Engineer: The target is the RNA-binding protein KhpA from unclassified Candidatus Dependentiae, possibly just one domain of it: MIKDLVEYTIKKIVEEPEKVSVIETQEGKRIVLEVRVASVDVGKVIGKEGRTIKALRNMVSALSEKDSEFLLDVVEAK

The starting binder is an antibody Fv, numbered sequentially along each chain: VH: EVHLLESGGNLVQPGGSLRLSCAASGFTFSSYGMSWVRQAPGKGLEWVSGVDSSGAYTDYADAVKGRFTITRDNSKNTLYLQMNSLRAEDTAIYYCAKSSRRTIIIGFDSWGQGTLVTVSS VL: DIQMTQSPSSLSASVGDRVTITCQASQDINKELAWYQQKPGKAPELRIYDATRLQTGVPSRFSGSGSGTDFTFTISSLQPEDIATYYCQQNDLLPLTFGPGTKVDIK

Here is the predicted structure of the unmutated complex.
């Protein structure tokens, strides 16, 4: 599943992998992957100028079905 | 109904400081990224700074890095911009802008009316 | 930084005319582009997001097209209330950047 791949990948790049979770929800035709990470890790997932989260979005797009649309949100876990 | 109201714009001399505020209502403030966008008189729009929904991620346009600090207080539904070492080229209307999602790397679905900052001798 | 350009810088057209504005990005931004309308003396308002999608409540005479580097905003039948400056904005990378604007007037 794309959600599990995103979660696995995020856990490999953050300082606190135990706080990582990915929540999948449906918003119309779009699937939202809400990536939750520790506060210290939000910037690592986004990356300089947003380049890391853009790379993750491209990975998800490459793996998704032709008519599927994914959104990635990154937020601090509570 | 989403409502954003900026305040704190004023006339200041070069080198001075101002703090802008943006009061938000009509939506769950803590669920959305927020930005400041400015517009010099008669000119186009320029993104200044943004902060994600949690406050954990901020970024700045190069022109204001080191001089401006964006913060948010989710308990007060308020966005702030601390502006230090002001220059004449900072003269603009400053808009509070709401991201359509938690991130700031997205478009703005609501804007305030703006507050005017004038930096002049 | 991703540079955005727009063409034309200004135009005048008659009520009912089809109006077309173009926007170009200095690099591929996929569909990460928004169009804003700013009426004189007012704040900007979102009209199109994701290059082609109409924001809720926006009249169907507005449309957007394009992907990659070349984008078009169209008003199929210009109305008096459409007098405004129109800005494109990329949201692919930080800093977010806007085009210089296209001023639309009625003849």
């Amino acid at each position: 599943m794309i959600k599990d791949l995103v979660e696995y990948t995020i856990k490999k790049i953050v300082e606190e992998p135990e706080k990582v979770s990915v929540i999948e929800t449906q918003e119309g035709k779009r699937i939202v992957l809400e990536v939750r990470v520790a506060s210290v890790d939000v910037g690592k997932v986004i990356g300089k100028e947003g380049r890391t989260i853009k790379a993750l979005r491209n990975m998800v797009s490459a793996l998704s079905e032709k008519d599927s649309e994914f959104l990635l949100d990154v937020v601090e876990a509570k | 109904e989403v409502h954003l109201l900026e305040s704190g714009g004023n006339l200041v001399q070069p080198g001075g400081s101002l703090r802008l505020s943006c009061a938000a209502s009509g939506f769950t403030f803590s669920s959305y990224g927020m930005s400041w966008v400015r517009q010099a008189p008669g000119k186009g729009l320029e993104w200044v700074s943004g902060v994600d929904s949690s406050g954990a991620y901020t970024d700045y346009a190069d022109a204001v890095k080191g001089r401006f600090t964006i913060t948010r207080d989710n308990s007060k539904n308020t966005l702030y911009l601390q502006m230090n070492s002001l220059r004449a080229e900072d003269t603009a209307i400053y808009y509070c802008a709401k991201s359509s999602r938690r991130t700031i790397i997205i478009g703005f679905d609501s804007w305030g009316q703006g507050t005017l900052v004038t930096v002049s001798s | 930084d991703i540079q955005m350009t727009q063409s034309p810088s200004s135009l005048s057209a008659s009520v009912g005319d089809r109006v077309t504005i173009t926007c170009q990005a200095s690099q591929d931004i996929n569909k990460e582009l928004a169009w804003y309308q700013q009426k004189p003396g007012k704040a900007p308002e979102l009209r199109i997001y994701d290059a082609t999608r109409l924001q809720t409540g926006v009249p169907s005479r507005f449309s957007g097209s394009g992907s990659g580097t070349d984008f078009t905003f169209t008003i199929s039948s210009l109305q008096p209330e459409d007098i405004a400056t129109y800005y494109c904005q990329q949201n692919d990378l930080l800093p977010l950047t806007f085009g210089p604007g296209t001023k639309v007037d009625i003849k």

Where do they meet?

Analyst: Heavy CDR-H2 lies against the target's helical V42, G43 and I46. CDR-H3 covers strands bearing V32, L71, V75 and the acidic E27, E34 and D73. Light CDR-L2 faces target R30 and E69, while CDR-L3 meets E49, R51 and K54. Every structure and binding effect here is computed, not measured.

Engineer: Each round is compared with the baseline, the best design so far. Does heavy R101L, in CDR-H3, bring stronger binding?

Analyst: No, predicted binding weakens. Leucine keeps arginine's packing on target V32, L71 and D73 but loses its salt bridges to E27 and D73. Those apparently outweigh any repulsion from target R30.

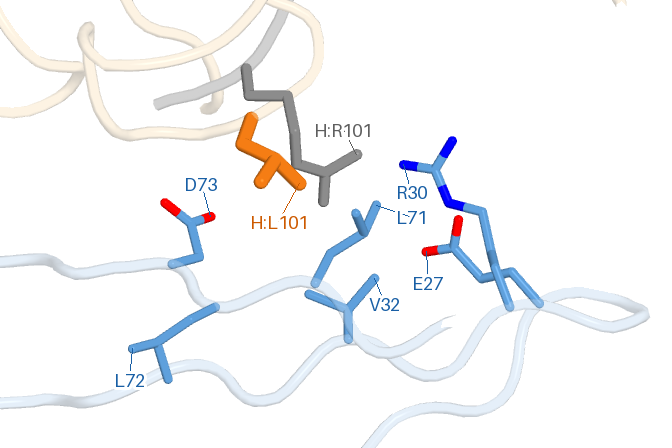
Heavy R101L near target E27, V32, L71 and D73, with the old side chain gray, the new one orange and target residues blue. Dashes in these pictures mark polar contacts in a single prediction; only those that persist from model to model count as bonds in the text.

Engineer: Sort heavy S54P with heavy Y57H, both in CDR-H2: stronger, weaker or unchanged?

Analyst: Much weaker, by prediction. Serine only grazes target E76, while tyrosine rests on G43 and I46. The variant has no reliable placement. Proline may strain the loop and histidine is more polar, but their effects can't be separated.

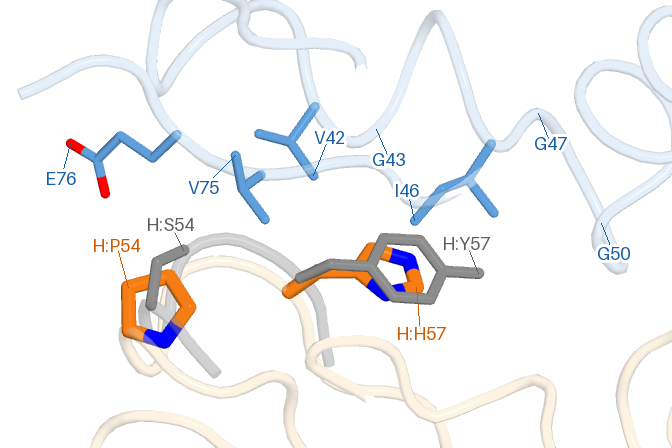
Heavy S54P and Y57H with target G43, I46 and E76.

Engineer: With light L93K, in CDR-L3, would binding suffer?

Analyst: Yes, it is predicted to suffer badly. Leucine lies against target R51 and K54, and with lysine the model finds no convincing pose. Adding positive charge beside these basic residues is a plausible cause.

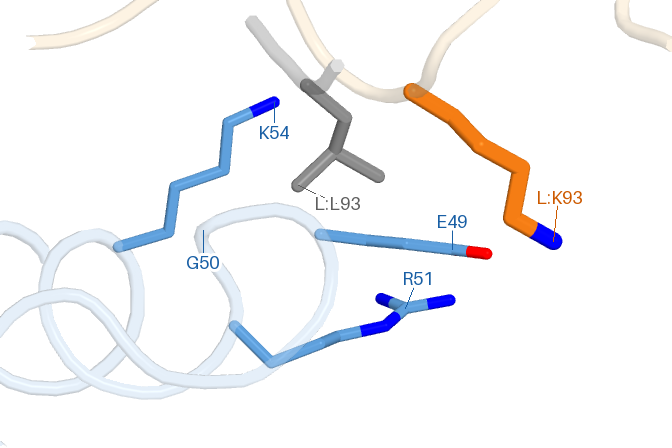
Light L93K beside target R51 and K54.

Engineer: Is binding gained or reduced with the neighboring light D92N?

Analyst: Reduced, in the model. Asparagine still touches target K54, but a hydrogen bond replaces aspartate's salt bridge, suggesting the charge matters. Heavy R101 also loses its bridge to target D73.

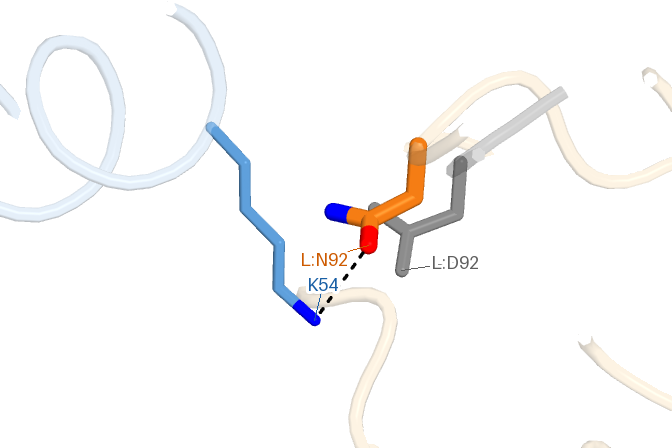
Light D92N beside target K54.

Engineer: Describe the consequence of heavy R101G.

Analyst: Decline, and a steep predicted one. Glycine just brushes target D73, giving up both the salt bridges and the packing that leucine retains. Arginine's long stem therefore seems to contribute alongside its charged tip.

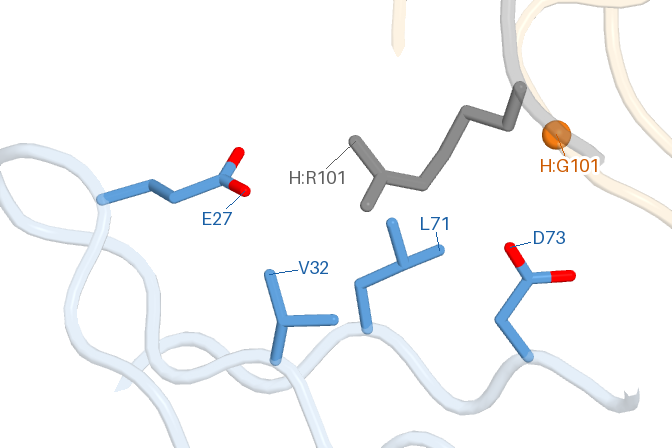
Heavy R101G with target E27, V32, L71 and D73.

Engineer: How would binding shift with heavy I105L in CDR-H3 plus light L94K in CDR-L3?

Analyst: It is expected to weaken sharply. Heavy I105 skims target I46, G50 and I53. Light L94 packs against target E49, and their backbones share a hydrogen bond. Lysine might seem a good partner for that glutamate, yet no dependable pose emerges. This round alone can't assign blame.

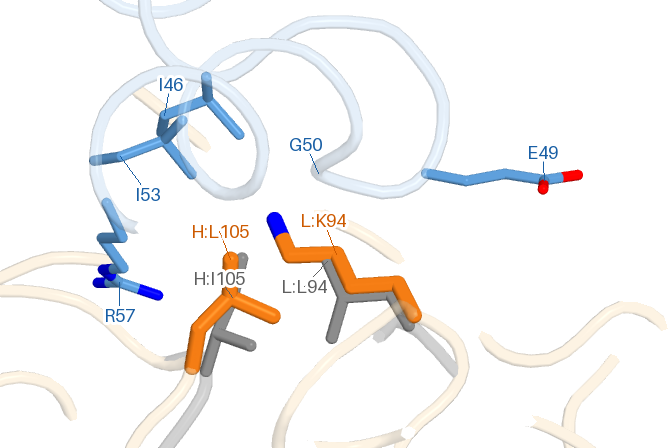
Heavy I105L and light L94K with target I46, E49, G50 and I53.

Engineer: Does light L93I strengthen binding?

Analyst: No, predicted binding drops steeply. Where leucine nestles against target R51 and K54, isoleucine only grazes them and E49. It branches closer to the backbone, so shape seems to matter here as well as charge.

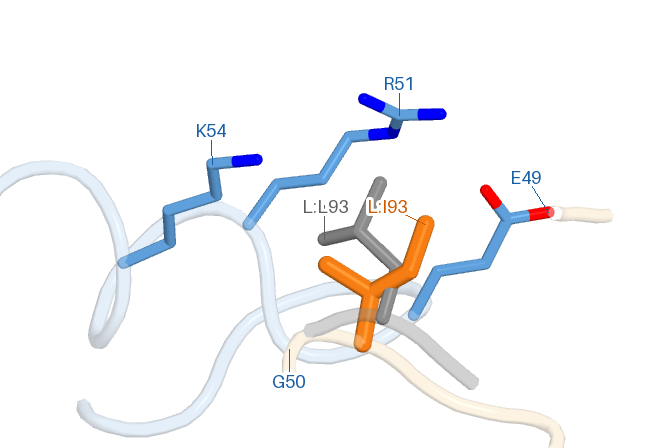
Light L93I near target E49, R51 and K54.

Engineer: Is heavy Y57F a stronger binder, a weaker one or no different?

Analyst: Stronger, as modelled, and it becomes the baseline. Both rings sit on target G43 and I46, so the contacts don't explain the gain. Perhaps this nonpolar patch offers tyrosine's hydroxyl no good partner.

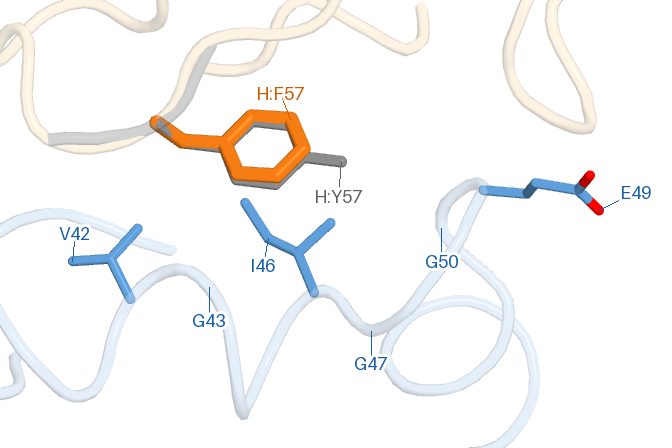
Heavy Y57F against target G43 and I46.

Engineer: Would binding suffer from heavy F57N together with light L93A?

Analyst: Yes, severely, the prediction says. The substitutions remove the ring from target G43 and I46 and the leucine from R51, leaving no trustworthy pose. Either loss of packing could be responsible.

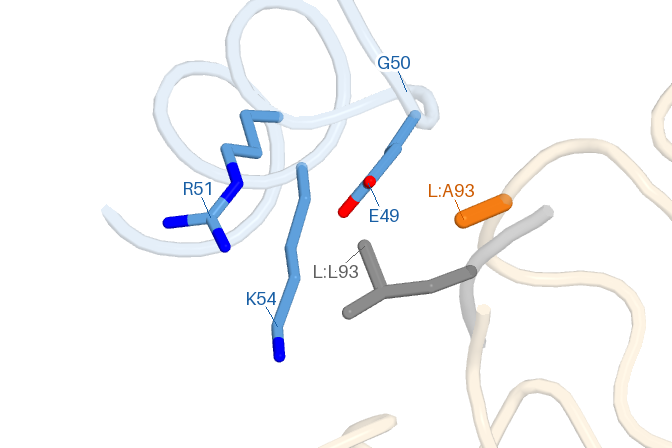
Light L93A near target R51 and K54.

Engineer: Is binding gained or reduced with heavy I105V?

Analyst: Greatly reduced, by prediction. The shorter valine loses isoleucine's faint touches on target I46, G50 and I53, though its backbone gains a hydrogen bond to R57. The contacts hardly explain so large a drop, but side-chain length may matter.

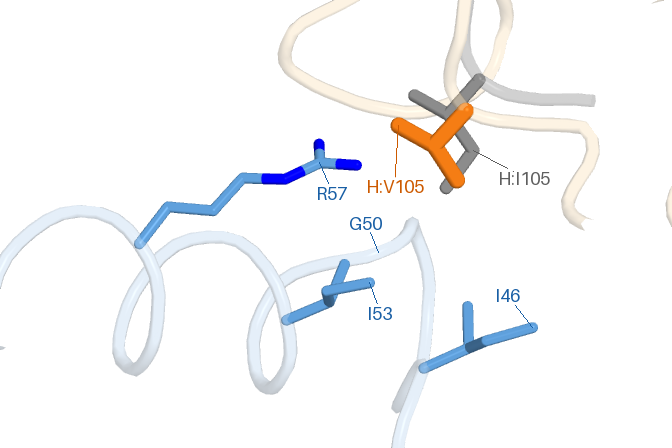
Heavy I105V with target I46, G50, I53 and R57.

Engineer: A verdict on heavy F57Q?

Analyst: Decline, predicted to be large. With glutamine replacing the ring on target G43 and I46, the complex has no well-defined arrangement. This lone substitution suggests the patch needs a flat, hydrophobic partner, consistent with the histidine and asparagine variants.

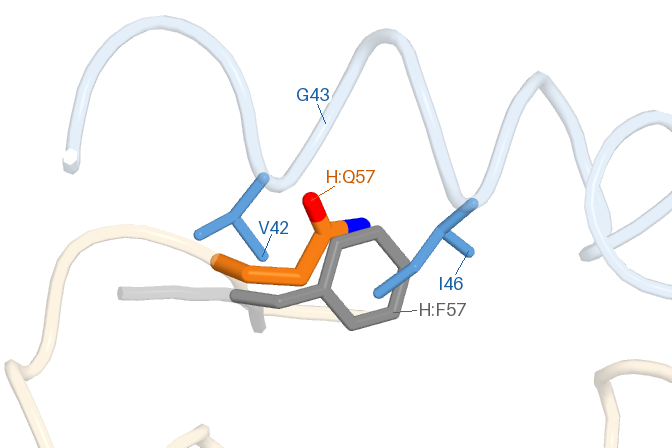
Heavy F57Q near target V42, G43 and I46.

Engineer: How would binding shift with heavy D52H in CDR-H2 and light E32Q in CDR-L1?

Analyst: It is predicted to strengthen, and both enter the baseline. Aspartate only skims target V42 and V74, whereas histidine packs against V42 and hydrogen-bonds to the V74 backbone. Light E32 has no lasting contact, and glutamine just reaches target R57. The salt bridge to target D73 also passes from heavy R101 to heavy R102. Histidine's contacts are suggestive, but neither substitution is tested alone.

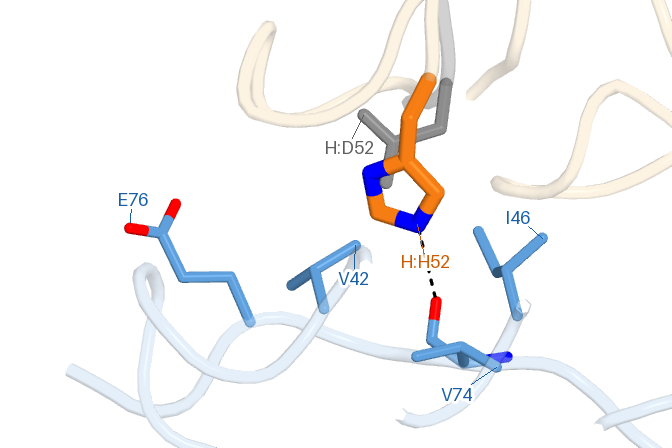
Heavy D52H with target V42, I46, V74 and E76.

Engineer: Does heavy R102Y, in CDR-H3, bring stronger binding?

Analyst: Yes, stronger predicted binding results, so it joins the baseline. Tyrosine gives up arginine's salt bridges to target E34 and D73 but keeps the backbone hydrogen bond to D73 and the packing on D73 and V75. A broad ring may cover this strand better, and exposed salt bridges often add little.

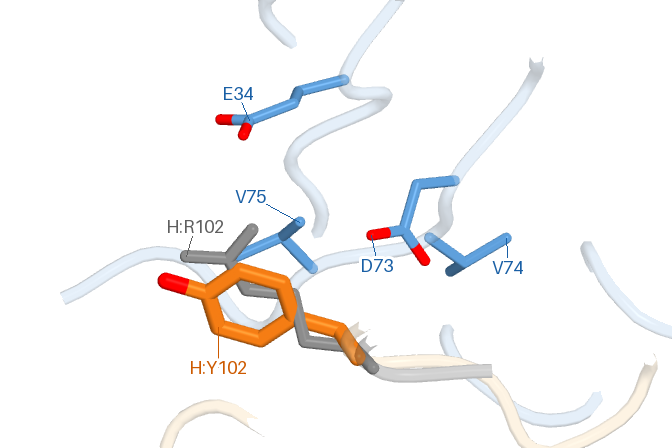
Heavy R102Y with target E34, D73 and V75.

Engineer: Sort heavy I105L on its own: stronger, weaker or unchanged?

Analyst: About unchanged in the model, so isoleucine stays. Leucine makes the same glancing contacts with target I46, G50 and I53 and, unlike valine, preserves the bulk. That points to light L94K as the trouble in the earlier pair, although the baseline has since changed.

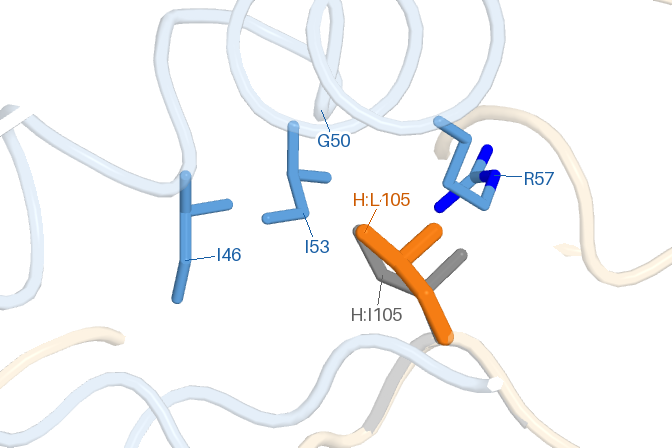
Heavy I105L near target I46, G50 and I53.

Engineer: With light L93R, would binding suffer?

Analyst: Yes, predicted binding falls. Arginine still lies against target K54 but puts like charges together and loses leucine's contact with R51. Light D92 also loses a backbone hydrogen bond with target R57. Leucine's neutrality and shape both appear to suit this spot.

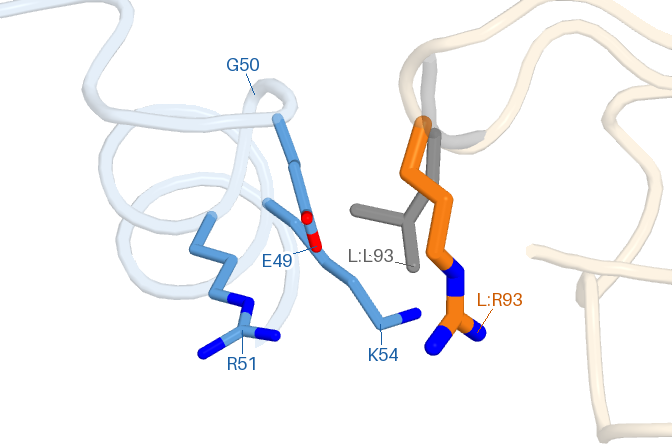
Light L93R beside target R51 and K54.

Engineer: Is binding gained or reduced with heavy I106G, in CDR-H3?

Analyst: Reduced, as computed. Isoleucine rests on target L71, while glycine makes no persistent contact. The likely cost is lost hydrophobic packing, perhaps with a looser loop.

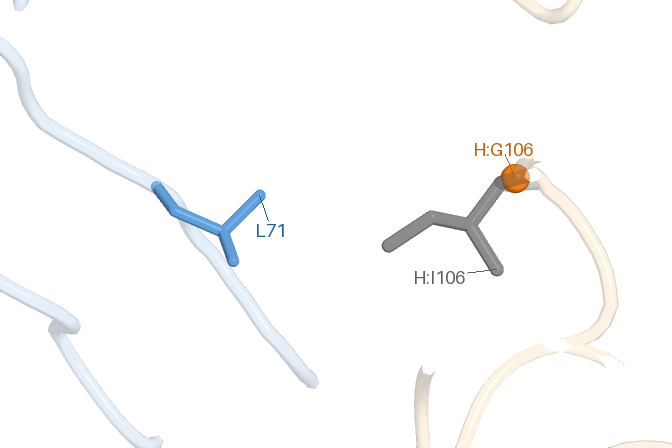
Heavy I106G beside target L71.

Engineer: What effect does heavy A56V, in CDR-H2, have?

Analyst: None to speak of in the prediction, so alanine stays. Valine keeps the contact with target V42 and adds S39. There seems to be room here, but little reward for filling it.

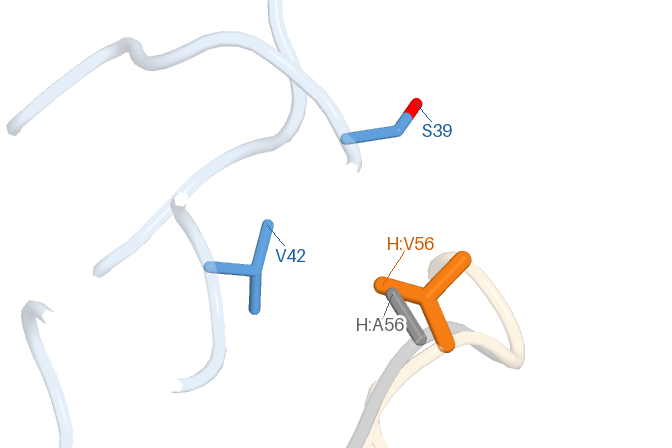
Heavy A56V near target S39 and V42.

Engineer: Which design comes out best overall?

Analyst: The one carrying heavy D52H, Y57F and R102Y with light E32Q. It has a confidently modelled interface and is predicted to bind far better than the start: VH: EVHLLESGGNLVQPGGSLRLSCAASGFTFSSYGMSWVRQAPGKGLEWVSGVHSSGAFTDYADAVKGRFTITRDNSKNTLYLQMNSLRAEDTAIYYCAKSSRYTIIIGFDSWGQGTLVTVSS VL: DIQMTQSPSSLSASVGDRVTITCQASQDINKQLAWYQQKPGKAPELRIYDATRLQTGVPSRFSGSGSGTDFTFTISSLQPEDIATYYCQQNDLLPLTFGPGTKVDIK

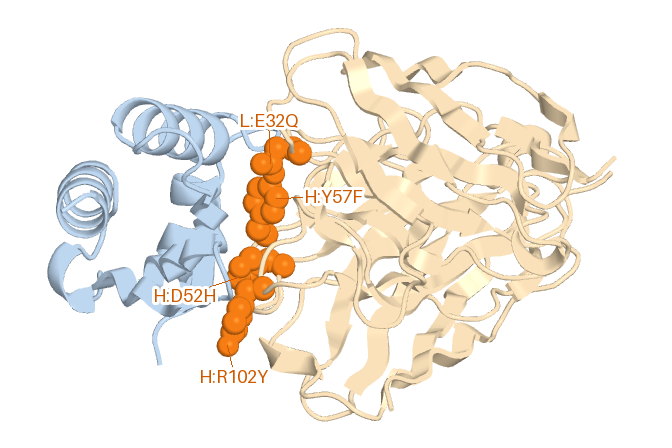
The final complex, with the target pale blue, the binder pale orange and side chains that differ from the start as orange spheres.

Engineer: So what does this target want from a binder?

Analyst: The predictions favor aromatic packing backed by a few well-placed charges. On the heavy chain, that means phenylalanine at 57 against target I46, tyrosine at 102 over D73 and V75, and arginine at 101 reaching E27 across L71. Heavy 105 accepts isoleucine or leucine, and heavy I106 supplies hydrophobic cover for target L71. Heavy H52, against target V42 and V74, is favored in combination with light Q32.

On the light chain, they favor aspartate at 92 for target K54 and R57, leucine at 93 against R51 and K54, and, less certainly, leucine at 94 beside E49. They argue against polar replacements for heavy F57, shrinking heavy 101, 105 or 106, neutralizing light D92, and putting positive charge or branching near the backbone at light 93.